Mutating a minibinder against PduO

The target is a PduO protein from Pseudomonadota, possibly a single domain of it: MPQPVDTLTLEDARVLLAAAEAKAEVLGTPYNIAVVDSGGNLLLFARMDGAWLGSIDIAIHKAFTARAFDMPTDELAKMAQPGKPLFGIQDTNHDRIVVFGGGAPVKAGETVLGAIGASGGTVQQDIEVVEAALRAFEDA

The starting binder is an 81-residue minibinder: GIEETLRQLAENYAILTPLLAKHKRIRARIAELEAMGGGAKKELKAAKADMGVVQDQIVRTKVRIRRLNRRLGRLEAEAAQ

Here is the predicted structure of the unmutated complex.
Amino acid sequence: MPQPVDTLTLEDARVLLAAAEAKAEVLGTPYNIAVVDSGGNLLLFARMDGAWLGSIDIAIHKAFTARAFDMPTDELAKMAQPGKPLFGIQDTNHDRIVVFGGGAPVKAGETVLGAIGASGGTVQQDIEVVEAALRAFEDA
Amino acid sequence: GIEETLRQLAENYAILTPLLAKHKRIRARIAELEAMGGGAKKELKAAKADMGVVQDQIVRTKVRIRRLNRRLGRLEAEAAQ
């Protein structure tokens, strides 16, 4: 028997996006922010004015990566360094795998509903933007 | 309705305005402490923790305002039909 799959709605994605944008504003850095559904498909994307063109693709693929492997992209990165078991993983999935921080799954309990990716600052700032979005979503 | 939504917007801006002012003061305090070098390590850590709390409060308030503005837009569109 097939099972239903829970996923983010567009309204859920709007909450995540608004929180990520608000965090980017307080950090003072414009961001590209992407939210993907449970299938890893782009659900919502925004480029804040002044955000880098090169980070558009990166934000989308951080979100995809986090959903594809059901973990934050900085956690995946630890296993993907030279000499680590998953080195070379970025050469899979048609170049959509990002092996540095700024992507994370969006969960309800143990269920992964989708993911969010952010790119625009330092890797640590990208992680902070995503984490702020997750906290605001959980409070919603 | 529209009047209730406008009232809630006003309430949230009343919350946001002092948070933005506090954010500015804490940012200035952090810059001052960083200029002292290693002599203010405890104070710098505390100021950064305060900044984290204020930033989370600003984010949550901005999310509420964004939701209310969207609701207002829907209600105004309905009223114009």

Nothing here is measured in a lab: structures and outcomes alike come from computer prediction.

The site is mostly helical. The target's Ala18, Ala19, Ala22 and Val26 form a nonpolar strip, bordered by its charged Glu11, Arg14, Glu21, Lys23, Glu25, Arg135 and Asp139. The binder lays its second helix along this strip, and every mutation below falls in that helix. Each round alters the incumbent, the best design so far, and is judged against it.

1. Do Val59Phe and Arg60Asn together rate as positive, negative or null for affinity? Strongly negative, in the prediction. The binder's Val59 nestles against the target's Ala19, Ala22 and Lys23, while its Arg60 forms a salt bridge, a pairing of opposite charges, with target Asp139. The variant cannot be placed reliably on the target. A phenyl ring may be too large for valine's place, but this round cannot divide the blame between the mutations.

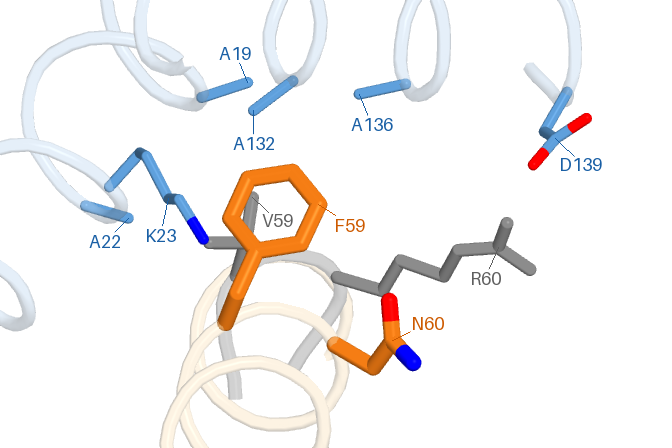
Val59Phe and Arg60Asn near target Ala19, Ala22, Lys23 and Asp139, with old side chains gray, new ones orange and target residues blue. Each close-up shows one of several predicted models, with close polar atoms joined by dashes; a bond that most other predictions lack is treated as absent in the text.

2. How does Val63Met stack up against the incumbent on binding? It is predicted to fall behind. The binder's Val63 rests on the target's Ala18 and Ala19, and with methionine no dependable bound structure emerges. Alanines let a helix come close, so there may be little room for a longer side chain.

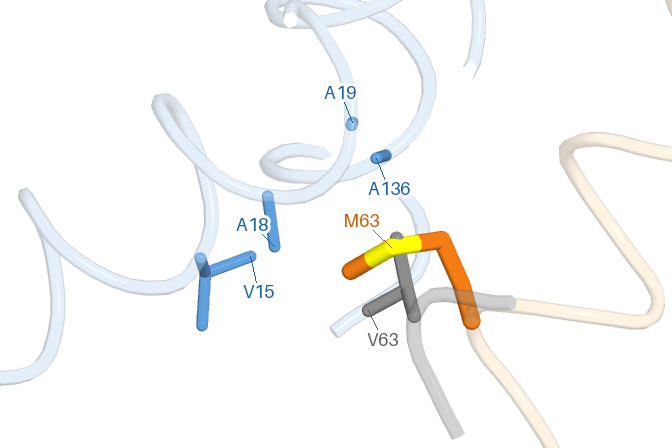
Val63Met beside target Val15, Ala18, Ala19 and Ala136.

3. Where does Asp56Leu belong: stronger binder, weaker binder or no change? A much weaker binder, as modelled. The binder's Asp56 makes a salt bridge with target Arg135, which uncharged leucine cannot do. Losing that attraction is a plausible cause, although the variant's placement is too uncertain to confirm it.

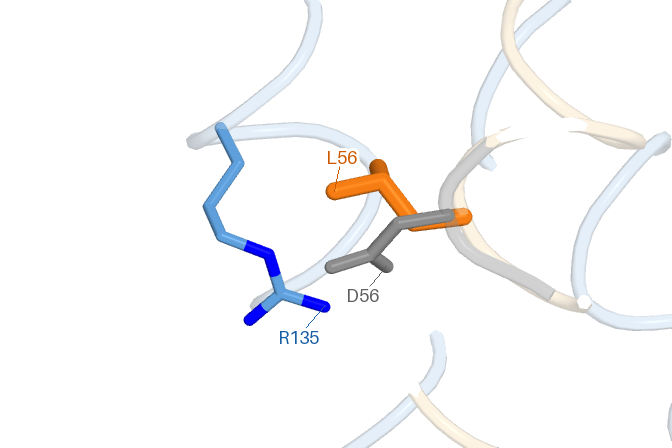
Asp56Leu with target Arg135, the variant overlaid on the earlier design's pose.

4. Is the binder improved by Gln55Asn with Arg66Lys? It appears not; predicted binding worsens sharply. The binder's Gln55 hydrogen-bonds to target Lys23 and leans on target Val26, while its Arg66 lies against target Ala18 and pairs with target Glu21. Both mutations keep the general chemistry but shorten the reach, which may matter. With two changes and no trustworthy complex, we cannot single out either.

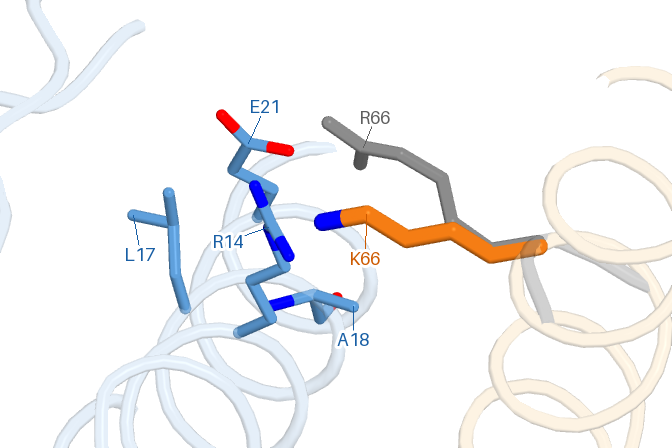
Arg66Lys near target Arg14, Leu17, Ala18 and Glu21, the variant overlaid on the earlier design's pose.

5. Should we prioritize Asp56Pro with Lys62Ile when choosing binders to make? No; computed binding falls steeply, and the binder's position becomes uncertain. The pair removes the charges behind two salt bridges, from binder Asp56 to target Arg135 and from binder Lys62 to target Glu25. That lysine also touches target Ala22. Proline, lacking a backbone amide hydrogen, tends to disrupt helices as well, so several causes are possible.

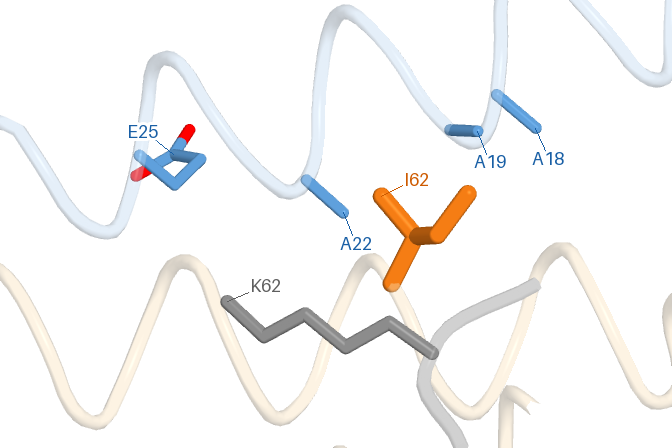
Lys62Ile beside target Ala18, Ala19, Ala22 and Glu25.

6. Would Val59Ser compromise the binder's hold on the target? Yes, the hold is expected to loosen greatly. No convincing bound arrangement is found, but serine is small and polar, and probably cannot replace valine's nonpolar contact with the target's Ala19, Ala22 and Lys23. Burying a hydroxyl without a hydrogen-bond partner is generally costly too.

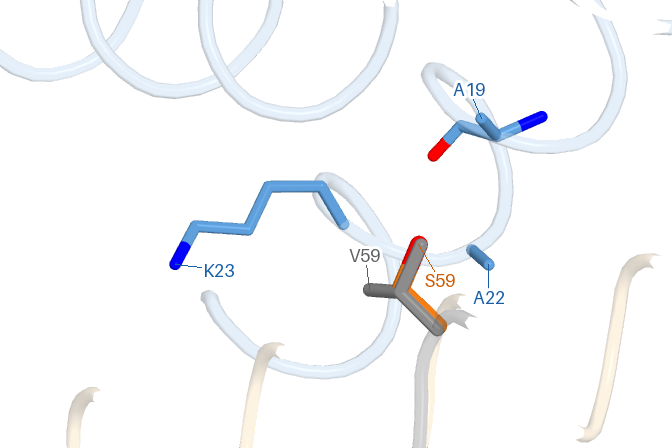
Val59Ser with target Ala19, Ala22 and Lys23, the variant overlaid on the earlier design's pose.

7. Is Ile58Ser positive, negative or null for affinity? Negative by a wide margin, the prediction says. The binder's Ile58 covers target Val26 at one end of the nonpolar strip. Serine offers far less hydrocarbon surface, which may explain the loss, though its own contacts cannot be established.

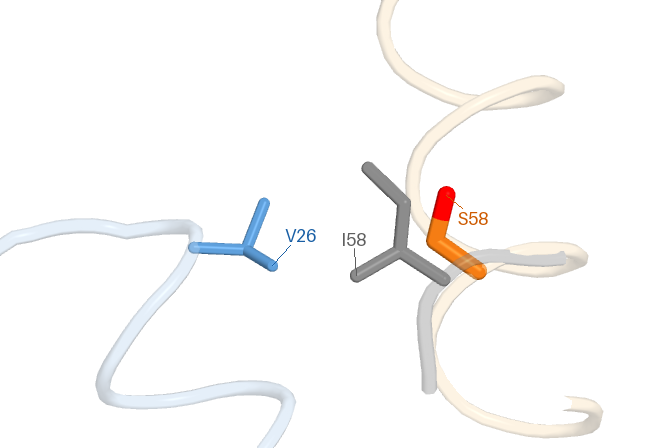
Ile58Ser next to target Val26.

8. How does Arg70Lys compare with the incumbent? It trails in predicted binding, so the starting design still stands. The binder's Arg70 forms a salt bridge with target Glu11 and lies against target Arg14 despite their like charges. Lysine keeps the positive charge, and the variant has no reliable placement to inspect, so the contacts leave this result unexplained.

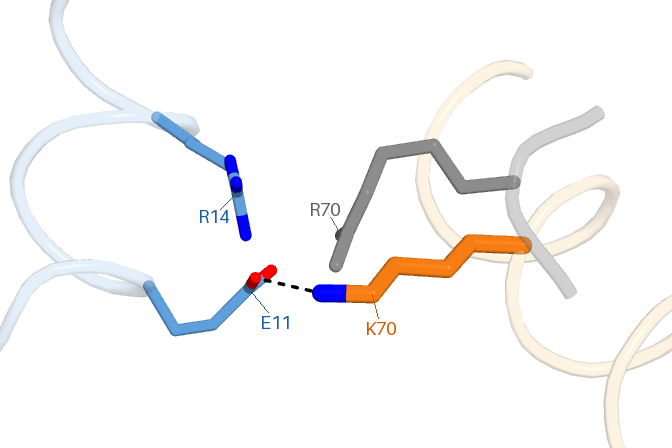
Arg70Lys with target Glu11 and Arg14.

9. Does Arg66Phe give a stronger binder, a weaker one or no change? A far stronger one, by prediction, and it becomes the incumbent. The binder gives up its salt bridge to target Glu21, but the new ring spreads across the target's Arg14, Val15 and Ala18. Nearby, binder Val63 trades target Ala18 for target Ala136, and binder Arg67 gains contact with the target's Val15 and Ala140. Covering this largely nonpolar patch seems to be worth more than the charge pair.

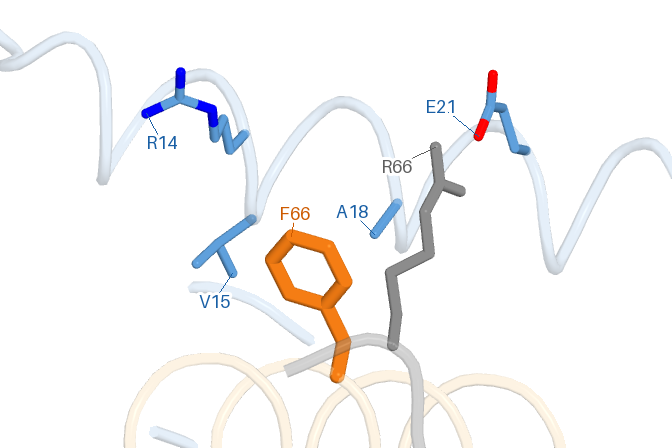
Arg66Phe among target Arg14, Val15, Ala18 and Glu21.

10. Does Arg67Trp improve the binder, which now carries Phe66? Apparently not; modelled binding is much worse. Tryptophan keeps contact with target Val15 and exchanges target Ala140 for target Glu11. Elsewhere, binder Arg60 stops pressing against target Asp139, and binder Val63 leaves target Ala136. The bulky ring may be nudging its neighbors away from that target helix.

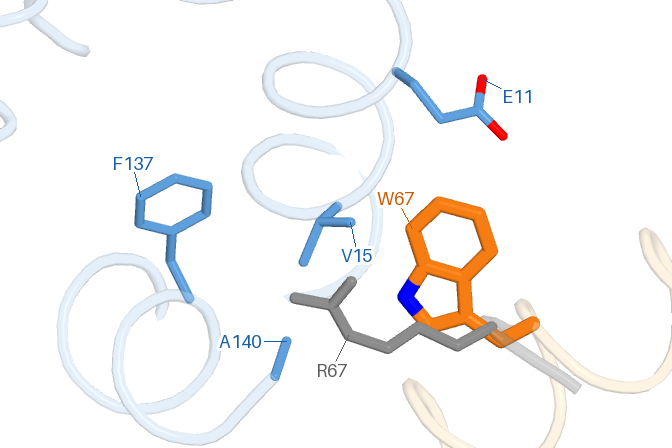
Arg67Trp near target Glu11, Val15, Phe137 and Ala140.

11. Does Arg60Asn on its own deserve priority? Not particularly; predicted binding is about unchanged, and the incumbent stays. The binder's Arg60 touches the target's Ala136 and Asp139, forming a salt bridge with the latter, but also sits near the target's positive Arg135. Asparagine makes no lasting contact, so attraction and repulsion may disappear together. Binder Arg67 gains a hydrogen bond to the backbone of target Ala136, while binder Val59 loses target Ala19. This casts suspicion on Val59Phe in round 1, though the background there differs.

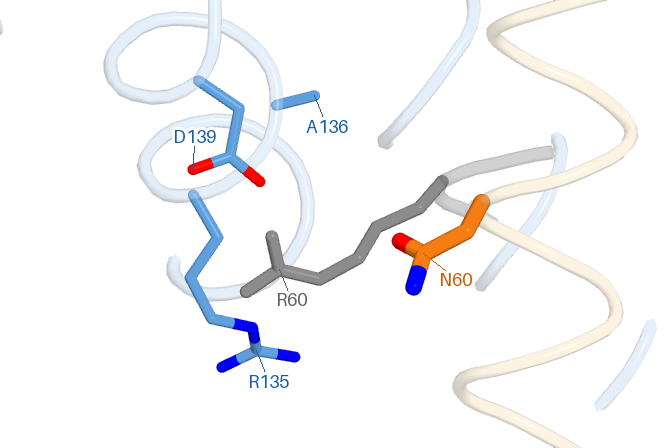
Arg60Asn with target Arg135, Ala136 and Asp139.

12. Would Phe66Leu with Arg70Asp compromise the hold? Yes, severely, according to the prediction. Where phenylalanine spans the target's Arg14, Val15 and Ala18, leucine only grazes that alanine. Aspartate loses the salt bridge to target Glu11 and might be repelled by it, and binder Val63 slips off target Ala136. Reduced coverage is a plausible cause, but neither mutation is tested alone.

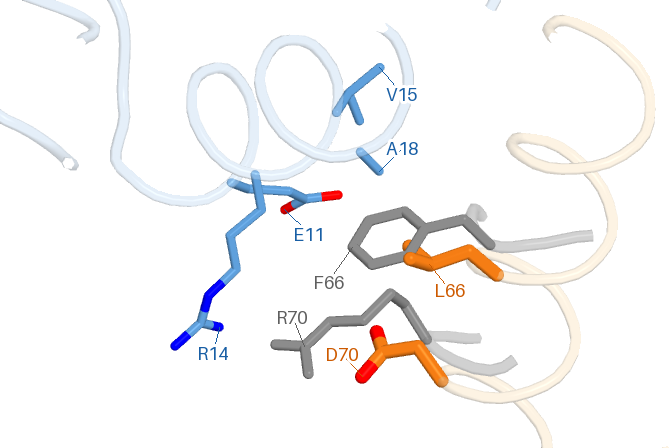
Phe66Leu and Arg70Asp near target Glu11, Arg14, Val15 and Ala18.

13. How should we rate Arg67Phe for affinity: positive, negative or null? The computed effect is strongly negative. The ring touches target Val15 but no longer reaches target Ala140. As with tryptophan, packing is lost between binder Arg60 and target Asp139 and between binder Val63 and target Ala136. Binder Phe66 also loses target Val15. An aromatic ring here appears to unsettle the surrounding fit.

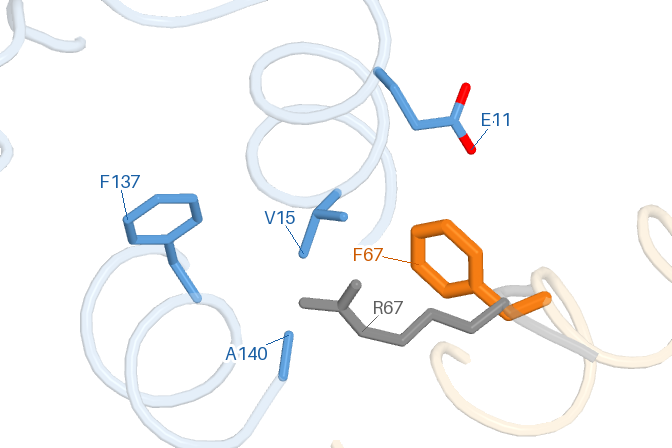
Arg67Phe near target Glu11, Val15, Phe137 and Ala140.

14. Where does Arg67Ile stand against the incumbent? Ahead of it in predicted binding, and it is carried forward with Phe66. Isoleucine also keeps target Val15 and gives up target Ala140, but the neighboring contacts survive, and binder Arg70 now lies snugly against target Glu11. A compact, branched side chain probably suits the target's valine without the crowding that a ring brings.

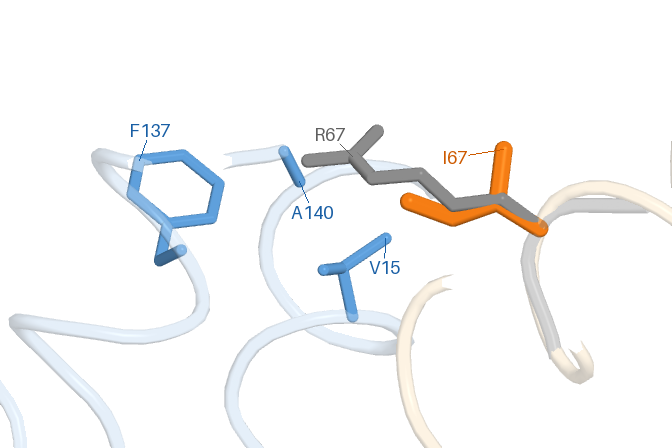
Arg67Ile beside target Val15, Phe137 and Ala140.

15. Which bin takes Arg74His: stronger, weaker or no change? No real change is predicted, and the mutation is not kept. The binder's Arg74 only brushes target Glu11, and histidine finds no consistent partner. At this fringe of the interface there seems to be little to lose.

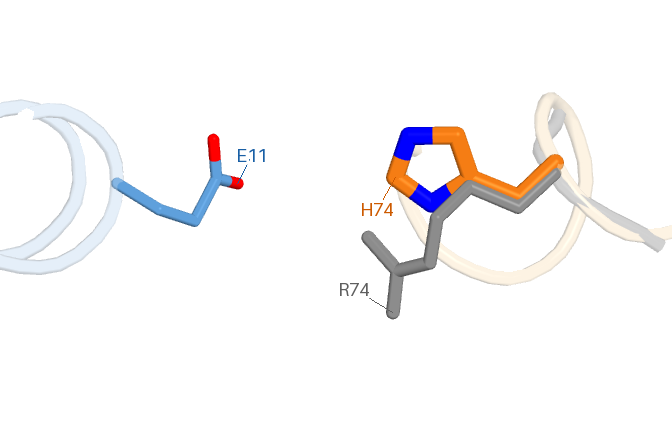
Arg74His with target Glu11.

16. Is the binder better for Val59Met? It seems not; expected binding drops a long way, and the complex becomes poorly defined. Methionine is nonpolar like valine, but longer and unbranched. Taken with the serine result, this suggests that the space by the target's Ala19, Ala22 and Lys23 selects for shape as well as nonpolar character.

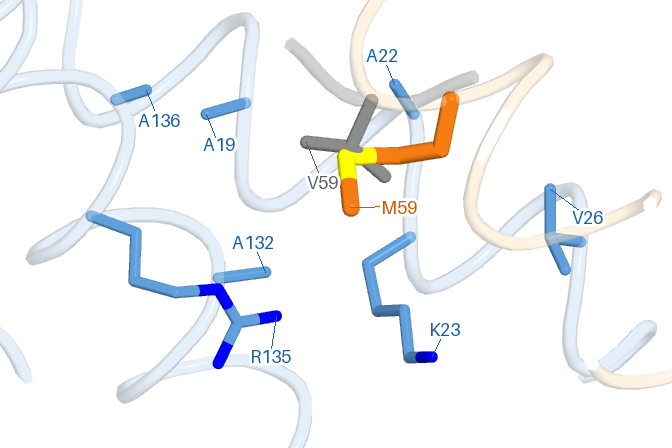
Val59Met among target Ala19, Ala22, Lys23, Val26, Ala132, Arg135 and Ala136.

17. Should Arg74Ala move up our list of binders to make? There is no particular reason; modelled binding stays about level, and the incumbent remains. Alanine drops the glancing contact with target Glu11 and adds nothing steady. As with histidine, the position appears to contribute little.

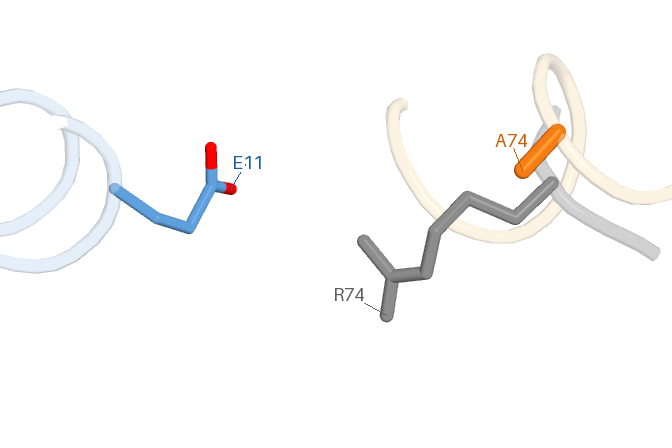
Arg74Ala with target Glu11.

18. Is Arg70Asn likely to loosen the binder's hold? Unlikely; the predicted hold is much the same, and the incumbent keeps its arginine. Asparagine gives up both the packing and the salt bridge with target Glu11, but also removes a positive charge from beside target Arg14, so the effects may cancel. Lysine, which fares worse in round 8, retains that charge, although in a different background.

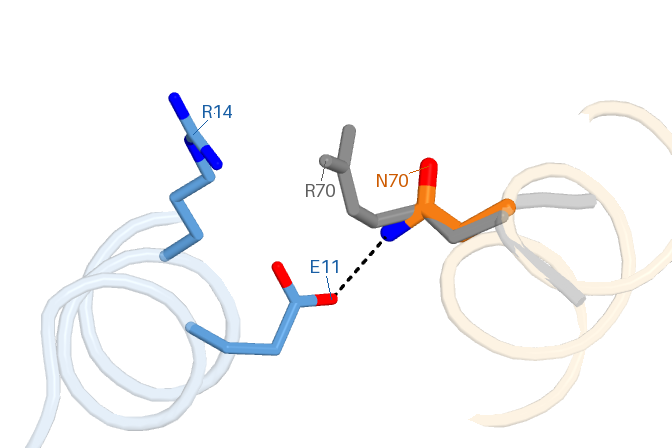
Arg70Asn with target Glu11 and Arg14.

19. Are Gly52Phe and Arg60Lys together positive, negative or null for affinity? Positive, as predicted, and both join the incumbent. The binder's Gly52 has no regular contact with the target, whereas phenylalanine lies against target Arg135, and arginine's flat, charged end generally suits an aromatic partner. Binder Lys60 lacks the old salt bridge to target Asp139 but rests along the target's Arg135, Ala136 and Asp139. Either mutation, or both, could supply the gain.

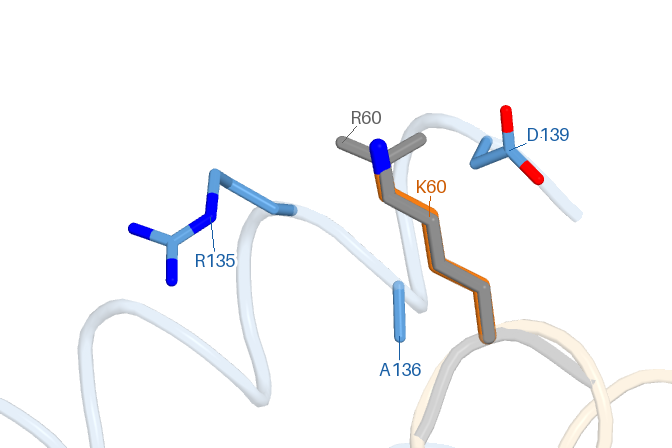
Arg60Lys with target Arg135, Ala136 and Asp139.

The best design overall carries Gly52Phe, Arg60Lys, Arg66Phe and Arg67Ile: GIEETLRQLAENYAILTPLLAKHKRIRARIAELEAMGGGAKKELKAAKADMFVVQDQIVKTKVRIFILNRRLGRLEAEAAQ

It is predicted to bind far better than the start, and its interface is modelled with confidence. In that complex, binder Arg64 forms a salt bridge with target Asp139, and His23 from the binder's first helix touches target Val26.

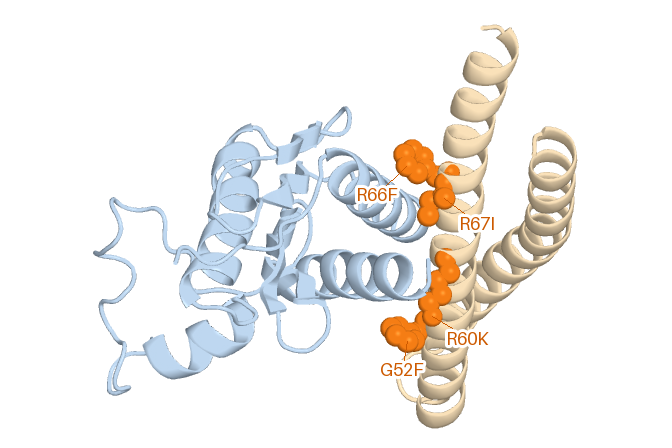
The whole final complex, with the target pale blue, the binder pale orange and the side chains that differ from the start as orange spheres.

What, then, does this target want from a binder? The predictions favor a helix with closely fitted nonpolar side chains. The binder's Val59 and Val63 sit over the target's alanines, its Ile58 meets target Val26, and its Ile67 meets target Val15. At binder position 66 they favor an aromatic ring spanning the target's Arg14, Val15 and Ala18.

Around that core, they favor keeping binder Asp56 opposite target Arg135 and taking binder Phe52 and Lys60 as a pair. The binder's Gln55 and Lys62 keep their polar links to the target's Lys23 and Glu25, though neither is tested alone. Some salt bridges appear dispensable, since binder positions 60 and 70 each tolerate asparagine, and position 74 at the edge accepts histidine or alanine.

On the binder, the predictions argue against methionine at 59 or 63, serine at 58 or 59, leucine at 56, aromatic rings at 67 and, at least in the starting design, lysine at 70. They reward nonpolar surface where its shape fits: phenylalanine greatly helps predicted binding at position 66 and greatly harms it one residue along.